# Antibody substitutions against acyl carrier protein

The target is a bacterial acyl carrier protein.

Target sequence: MKPALTDLLREQFPSSTIPENTENLAIGSFAEWDSMAHFNFLMLVEENYDVRFSVEQMAELKSLAEIQHALSEMKVL

Starting antibody Fv: VH: QVQLVQSGAEVKKPGESVKVSCKASGYTADNSMDHWVRQAPGQGLEWMGWIVLFLDLIQYNEKFKGRVTITADKSTSTAYMELSSLRSEDTAVYYCARVSGRENYWGQGTTVTVSS VL: DIQMTQSPSSLSASVGDRVTITCKASQNVNKLLAWYQQKPGKAPKLLISSASRLQSGVPSRFSGSGSGTDFTLTISSLQPEDFATYFCQQYGNDPRTFGQGTKVEIK

The predicted pose of the binder on its target:
Amino acid sequence: MKPALTDLLREQFPSSTIPENTENLAIGSFAEWDSMAHFNFLMLVEENYDVRFSVEQMAELKSLAEIQHALSEMKVL
Amino acid sequence: QVQLVQSGAEVKKPGESVKVSCKASGYTADNSMDHWVRQAPGQGLEWMGWIVLFLDLIQYNEKFKGRVTITADKSTSTAYMELSSLRSEDTAVYYCARVSGRENYWGQGTTVTVSS
Amino acid sequence: DIQMTQSPSSLSASVGDRVTITCKASQNVNKLLAWYQQKPGKAPKLLISSASRLQSGVPSRFSGSGSGTDFTLTISSLQPEDFATYFCQQYGNDPRTFGQGTKVEIK
């Protein structure tokens, strides 16, 4: 069973305080989630879901909701 | 099948600079991350920095701040690392590595010898 | 910087032995840890990512475990081609850092 995106977020940011409302979580929702951390997070998602995001997806996917939608369209959820 | 081919060995004097190239042969995804890692003789591995060209993201190890420049040329699938103000302790094998999805490719290494 | 400490620094083993190498991080890296194999004169080869995810083409006798600060690489039945130096590497924080290595030698 593949981990939820919120579980992967906690994996990537073990010391961060992650807002309880996960509905709108995106790059910048907390200070540690900058552009570099976001790219590493997307790679972590790729690894755990065994997918490869396109260049356009890597540039455009900013929120957990957007990432979840993309994974659903790839039929890996 | 991806192969990373690095430029040849270099012998340098202290104070000079070296620029190592790393060219991919075969397909690599445009969304790849390029790392530079070095290994002094008989020692472990030391990460120097990474670049993600398509996002204009570059991160350096602060140990090398001001002396290392990492660049890439998408049209030739070539990454570069330049280390300036060389010292004898910079004598090492320099590796490039390319991460693309779950794939991890390494160049053959470039030996840089810094001696007076 | 996160310090990565491997144990042991070297070991001697025979073909067929079970080999265990440990790696300790100075700070929590969750499961963002890789294991590499390096033979003399060669580039490192990635064996395991995410603490336990075996890379394609890597024999199933290799396994990894751990999370947080304590990690283990296990070779269940050592083969002649497994005599090499093994490195752990954390990639949870920059600068990414490597352990000092564990040399596995023929007894």

Every structure and ranking here is computed, and none comes from an experiment.

## 1. L:Asn28 to lysine

Lysine in place of L:Asn28, in CDR-L1, ranks higher than the starting design and becomes the incumbent. (H: and L: mark the antibody's heavy and light chains, each numbered sequentially; unprefixed residues are the target's.) Both side chains only graze Pro14, and H:Asp30 loses its packing on Val55, so the contacts do not explain the gain.

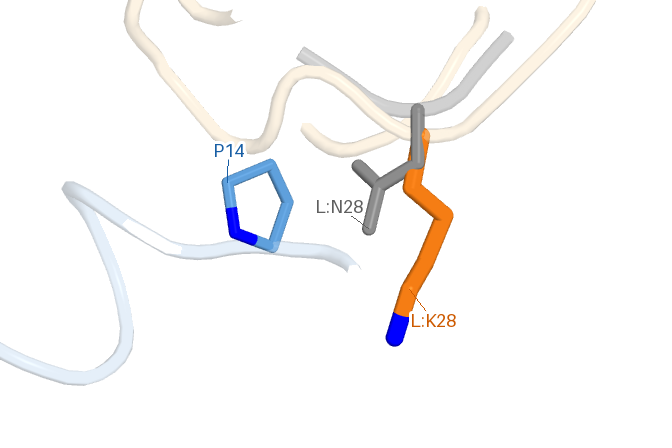
Lysine (orange) in place of L:Asn28 (gray), with target Pro14 (blue). These views use one predicted model apiece and draw its polar contacts as dashes; the discussion ignores those that don't recur across predictions.

## 2. H:Val52 to methionine

With methionine in place of H:Val52, in CDR-H2, the variant ranks far lower. Valine rests against Phe39 on a target helix, whereas the methionine variant cannot be placed reliably on the target. A longer side chain may not fit here, even though it is also hydrophobic.

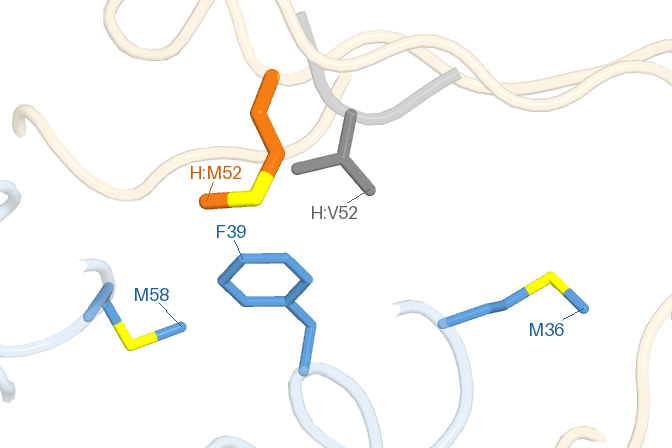
Methionine in place of H:Val52, with target Met36, Phe39 and Met58.

## 3. L:Arg53 to tyrosine

Tyrosine in place of L:Arg53, in CDR-L2, ranks lower. Arginine lies against Glu47, while tyrosine finds no consistent contact. A flexible, positively charged side chain probably suits this acidic patch better than a neutral ring.

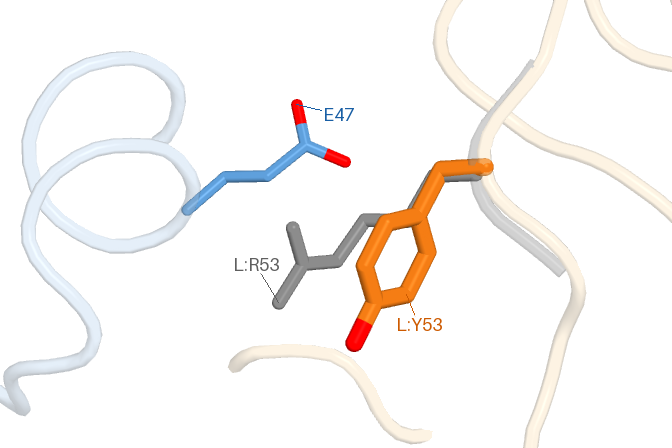
Tyrosine in place of L:Arg53, with target Glu47.

## 4. H:Arg102 to glutamate

Putting glutamate in place of H:Arg102, in CDR-H3, sends the ranking far lower. Arginine hydrogen-bonds to the backbone of Glu47 and forms a salt bridge with Asp50. The variant yields no dependable model of the complex, but repulsion between the new carboxylate and these acidic residues is a plausible cause.

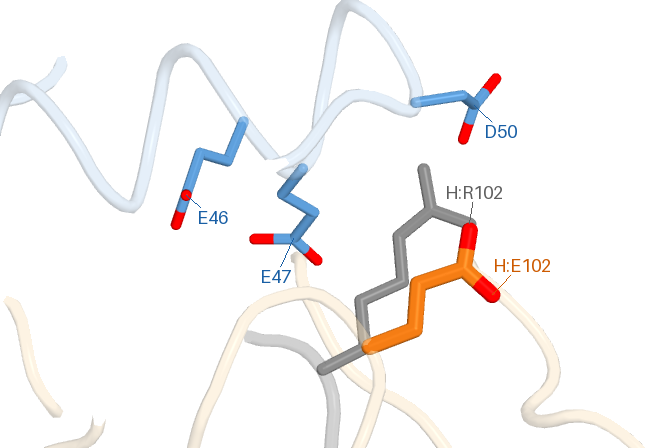
Glutamate in place of H:Arg102, with target Glu46, Glu47 and Asp50.

## 5. L:Ser50 to arginine

Arginine in place of L:Ser50, in CDR-L2, ranks about level with the incumbent, so serine stays. Serine hydrogen-bonds to Glu47. Arginine instead forms a salt bridge with Glu11, lies against Glu47 and Asn48, and hydrogen-bonds to Asn48. The cost of ordering and desolvating a long, charged side chain may offset these additions.

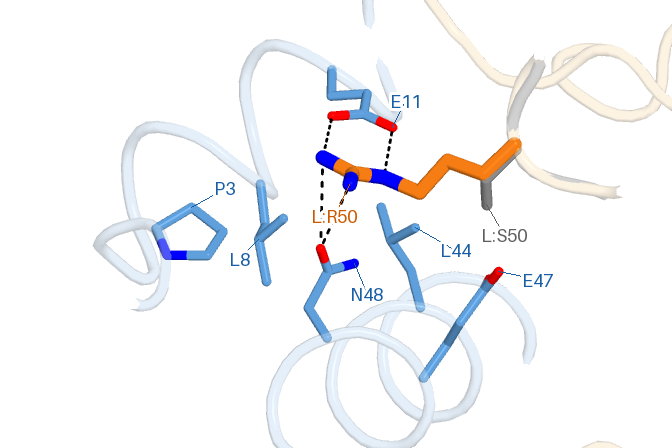
Arginine in place of L:Ser50, with target residues including Glu11, Glu47 and Asn48.

## 6. L:Asn30 to valine

The variant with valine in place of L:Asn30, in CDR-L1, ranks far lower. Asparagine hydrogen-bonds to the backbone of Arg10 and Glu11 and nestles against Glu11 and Pro14. With valine, the antibody's placement is uncertain. The likely loss is the side-chain amide, which can donate hydrogen bonds to backbone carbonyls.

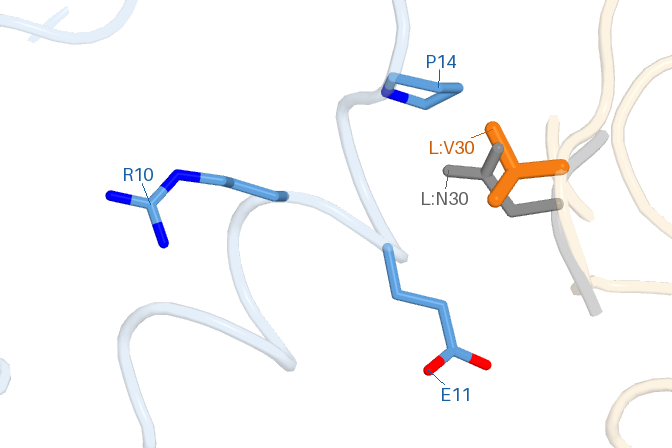
Valine in place of L:Asn30, with target Arg10, Glu11 and Pro14.

## 7. H:Gly101 to tyrosine

Tyrosine in place of H:Gly101, in CDR-H3, ranks higher and joins L:Lys28 in the incumbent. Glycine only brushes Glu46 and Arg52, whereas tyrosine packs against the helical residues Glu46 and Glu47. Its ring probably covers surface that glycine leaves open.

Other contacts adjust too. H:Asp30 and H:Asn31 gain packing on Val55, and H:Asn31 also reaches Met58 but loses a hydrogen bond to Arg52. H:Phe54 loses contact with Phe39 and Met58.

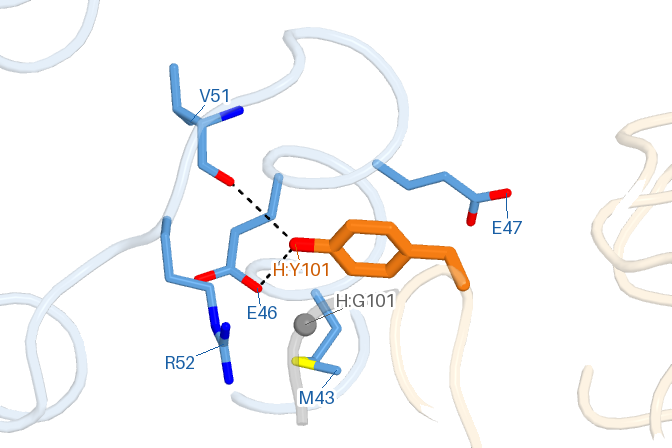
Tyrosine in place of H:Gly101, with target residues including Glu46, Glu47 and Arg52, and the previous antibody overlaid on the new pose.

## 8. H:Asn31 to threonine

With threonine in place of H:Asn31, in CDR-H1, the variant ranks higher and takes over as incumbent. Threonine keeps the packing on Val55 but gives up asparagine's contact with Met58 and its hydrogen bond to the Phe53 backbone.

Elsewhere, H:Trp50 gains packing on Asn40, H:Val52 on Met36 and H:Phe54 on Phe39, while H:Leu57 leaves Phe39 and H:Arg102 loses its salt bridge with Asp50. The benefit may be indirect, with the compact threonine letting CDR-H2 sit better.

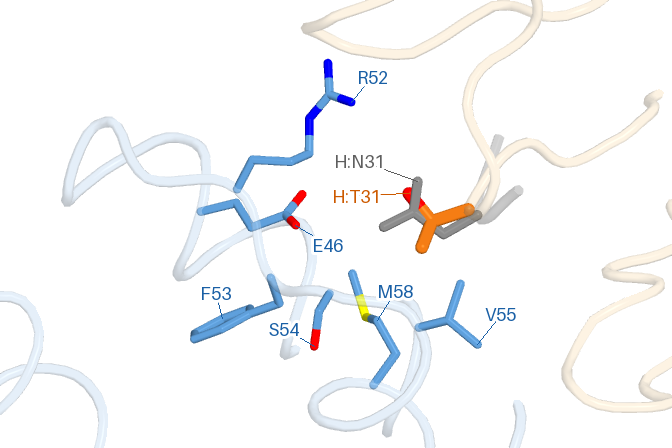
Threonine in place of H:Asn31, with target residues including Phe53, Val55 and Met58.

## 9. L:Leu32 to valine

Valine in place of L:Leu32, in CDR-L1, ranks far lower. Leucine packs against Glu11, Gln12 and Leu44, while valine scarcely reaches Glu11. L:Asn30 also loses packing on Pro14, as does L:Lys31 on Glu11. Leucine's reach seems to matter, and a new hydrogen bond from the L:Gly92 backbone to Gln12 does not compensate.

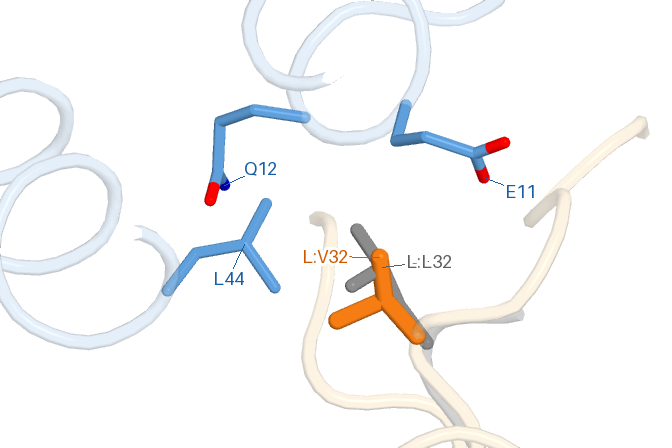
Valine in place of L:Leu32, with target Glu11, Gln12 and Leu44.

## 10. L:Asn30 to aspartate

Aspartate in place of L:Asn30 lowers the ranking. It still packs on Glu11, but loses the Pro14 contact and the hydrogen bonds to the Arg10 and Glu11 backbone. The L:Lys31 backbone also loses its bond to Glu11. Aspartate has asparagine's shape, yet lacks its donor group and puts a negative charge beside Glu11. Together with the valine result, this suggests that the amide matters.

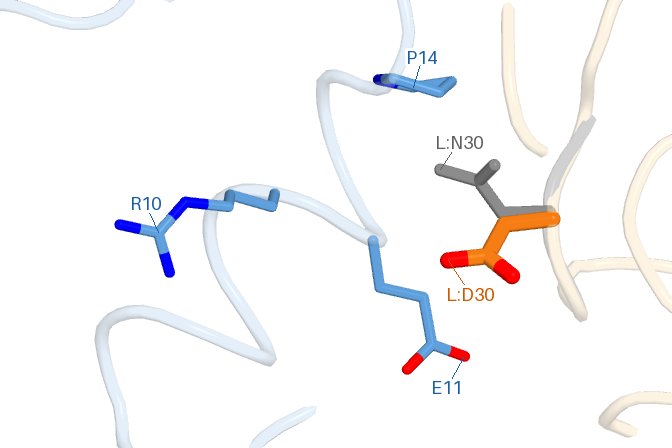
Aspartate in place of L:Asn30, with target Arg10, Glu11 and Pro14.

## 11. H:Phe54 to tyrosine

Tyrosine in place of H:Phe54, in CDR-H2, leaves the ranking essentially unchanged, and the incumbent stands. Phenylalanine contacts Phe39, Val55 and Met58, whereas tyrosine only skims Val55. H:Met33, H:Trp50 and H:Val52 also lose some packing. New contacts from H:Leu55 to Met58 and from H:Leu57 to Phe39 may make up the difference.

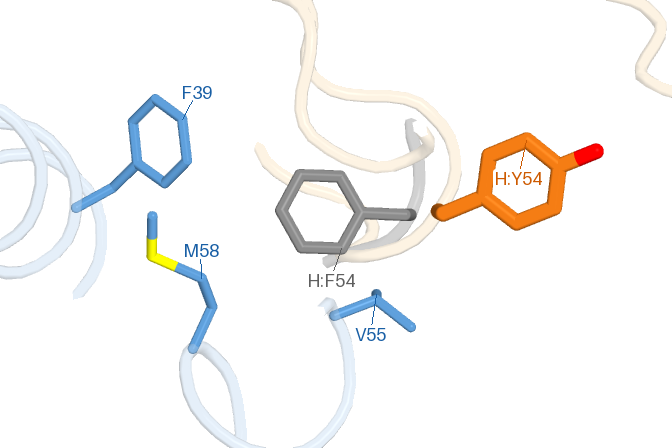
Tyrosine in place of H:Phe54, with target Phe39, Val55 and Met58.

## 12. H:Ser100 to glutamine

The variant carrying glutamine in place of H:Ser100, in CDR-H3, ranks far lower. Serine makes only marginal contact with Met43, and glutamine has no stable partner. Next door, H:Tyr101 trades its Met43 packing and Glu46 hydrogen bond for contact with Arg52, while H:Arg102 gains packing on Glu47 and a salt bridge with Asp50. H:Val52 loses Met36. The larger side chain may rearrange the loop unfavorably.

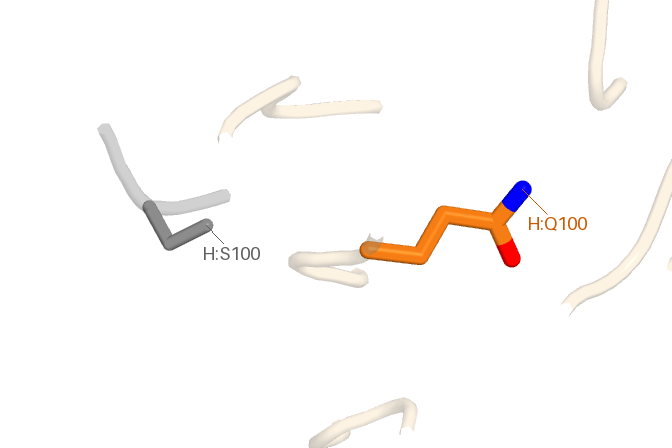
Glutamine in place of H:Ser100, with the previous antibody overlaid on the new pose and no target residue near enough to draw.

## 13. L:Leu32 to threonine

Threonine in place of L:Leu32 ranks far lower. Leucine's packing on Glu11, Gln12 and Leu44 shrinks to a glancing contact with Glu11. Polar threonine and nonpolar valine fare alike, which points to their shared short, beta-branched shape as the problem.

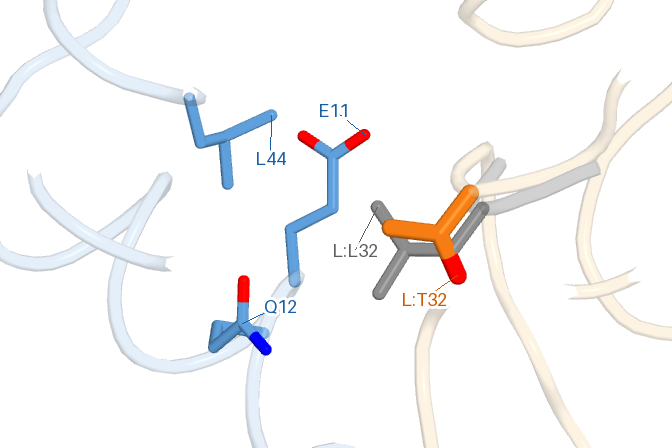
Threonine in place of L:Leu32, with target Glu11, Gln12 and Leu44.

## 14. H:Leu57 to phenylalanine

With phenylalanine in place of H:Leu57, in CDR-H2, the design ranks far lower. The ring keeps leucine's contacts with Ser35 and Met36 and adds Phe39. However, H:Val52 loses Met36, L:Lys28 loses Pro14 and L:Leu32 loses Glu11. Extra bulk here may disturb the fit across both chains.

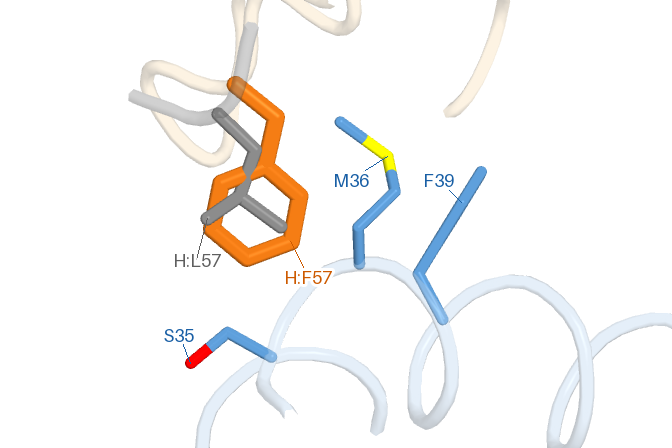
Phenylalanine in place of H:Leu57, with target Ser35, Met36 and Phe39.

## 15. L:Arg53 to leucine

Leucine in place of L:Arg53 ranks far lower. In this incumbent, arginine packs on Glu47, hydrogen-bonds to its backbone and forms a salt bridge with Asp50. Leucine retains only the packing. The antibody shifts on the target, and L:Lys28 and L:Leu32 lose Pro14 and Glu11, respectively. As with tyrosine, removing the positive guanidinium group appears costly.

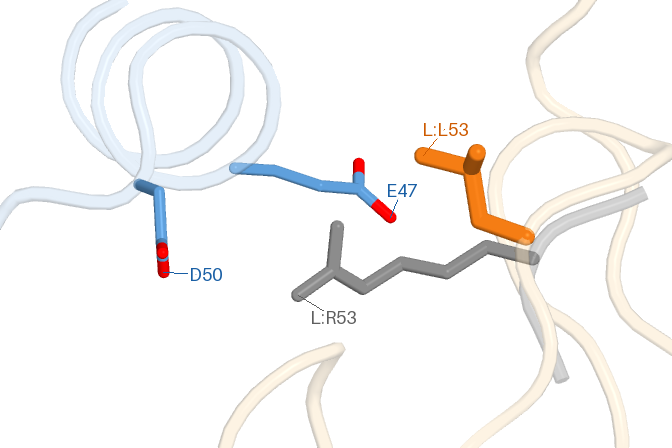
Leucine in place of L:Arg53, with target Glu47 and Asp50.

## 16. L:Gly92 to asparagine

Asparagine in place of L:Gly92, in CDR-L3, gives a much lower ranking. Both residues lightly touch Gln12 and Pro14, and asparagine also grazes Glu11. Meanwhile, L:Leu32 loses its packing on Glu11 and Leu44, and H:Gln59 loses Met36. Glycine may provide the space or backbone flexibility that lets L:Leu32 settle.

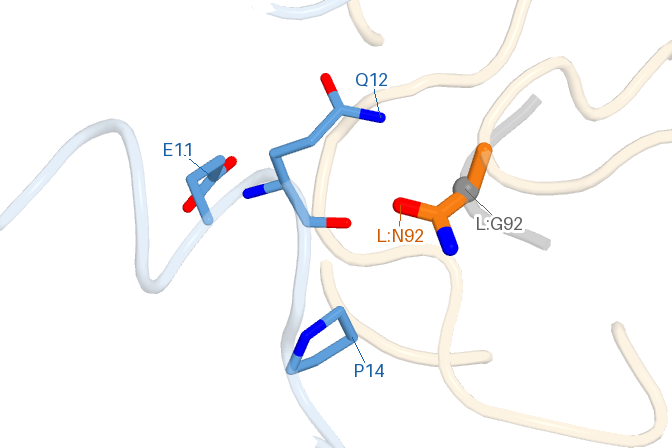
Asparagine in place of L:Gly92, with target Glu11, Gln12 and Pro14.

## The final design and what the target favors

The best design carries lysine in place of L:Asn28, tyrosine in place of H:Gly101 and threonine in place of H:Asn31. It ranks far higher than the start, and its interface is predicted with confidence.

Final antibody Fv: VH: QVQLVQSGAEVKKPGESVKVSCKASGYTADTSMDHWVRQAPGQGLEWMGWIVLFLDLIQYNEKFKGRVTITADKSTSTAYMELSSLRSEDTAVYYCARVSYRENYWGQGTTVTVSS VL: DIQMTQSPSSLSASVGDRVTITCKASQKVNKLLAWYQQKPGKAPKLLISSASRLQSGVPSRFSGSGSGTDFTLTISSLQPEDFATYFCQQYGNDPRTFGQGTKVEIK

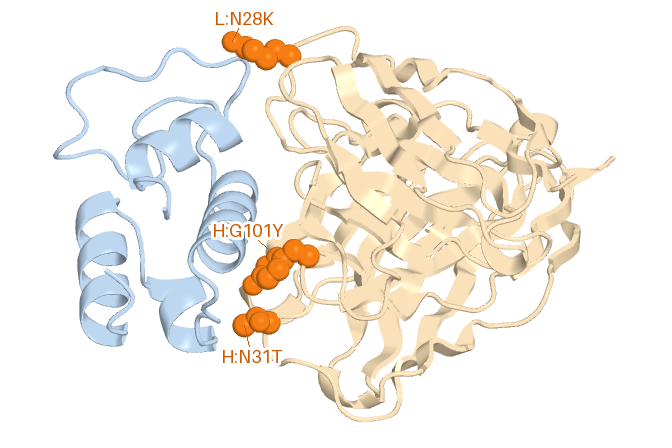
The final complex, with the target in pale blue, the antibody in pale orange and the substituted side chains as orange spheres.

The predictions favor closely fitted hydrophobic side chains over the target's Met36, Phe39, Met43 and Val55. H:Met33, H:Trp50, H:Val52, H:Phe54, H:Leu55 and H:Leu57 supply them, with the compact H:Thr31 alongside. Tyrosine is tolerated at H:54, but methionine at H:52 and phenylalanine at H:57 are strongly disfavored.

Around the acidic Glu46, Glu47 and Asp50, they favor tyrosine at H:101 and arginine at H:102 and L:53. In the final model, H:Arg102 pairs with Glu46 and L:Arg53 with Asp50, while L:Ser49 and L:Ser50 hydrogen-bond to Glu47. Near Arg10 through Pro14, they favor lysine at L:28, an amide at L:30 and leucine's full reach at L:32.

The predictions argue against acidic side chains at L:30 or H:102, neutral ones at L:53 and shorter ones at L:32. They also favor keeping H:Ser100 and L:Gly92 small: although these residues hardly touch the target, enlarging them appears to disturb neighbors that do.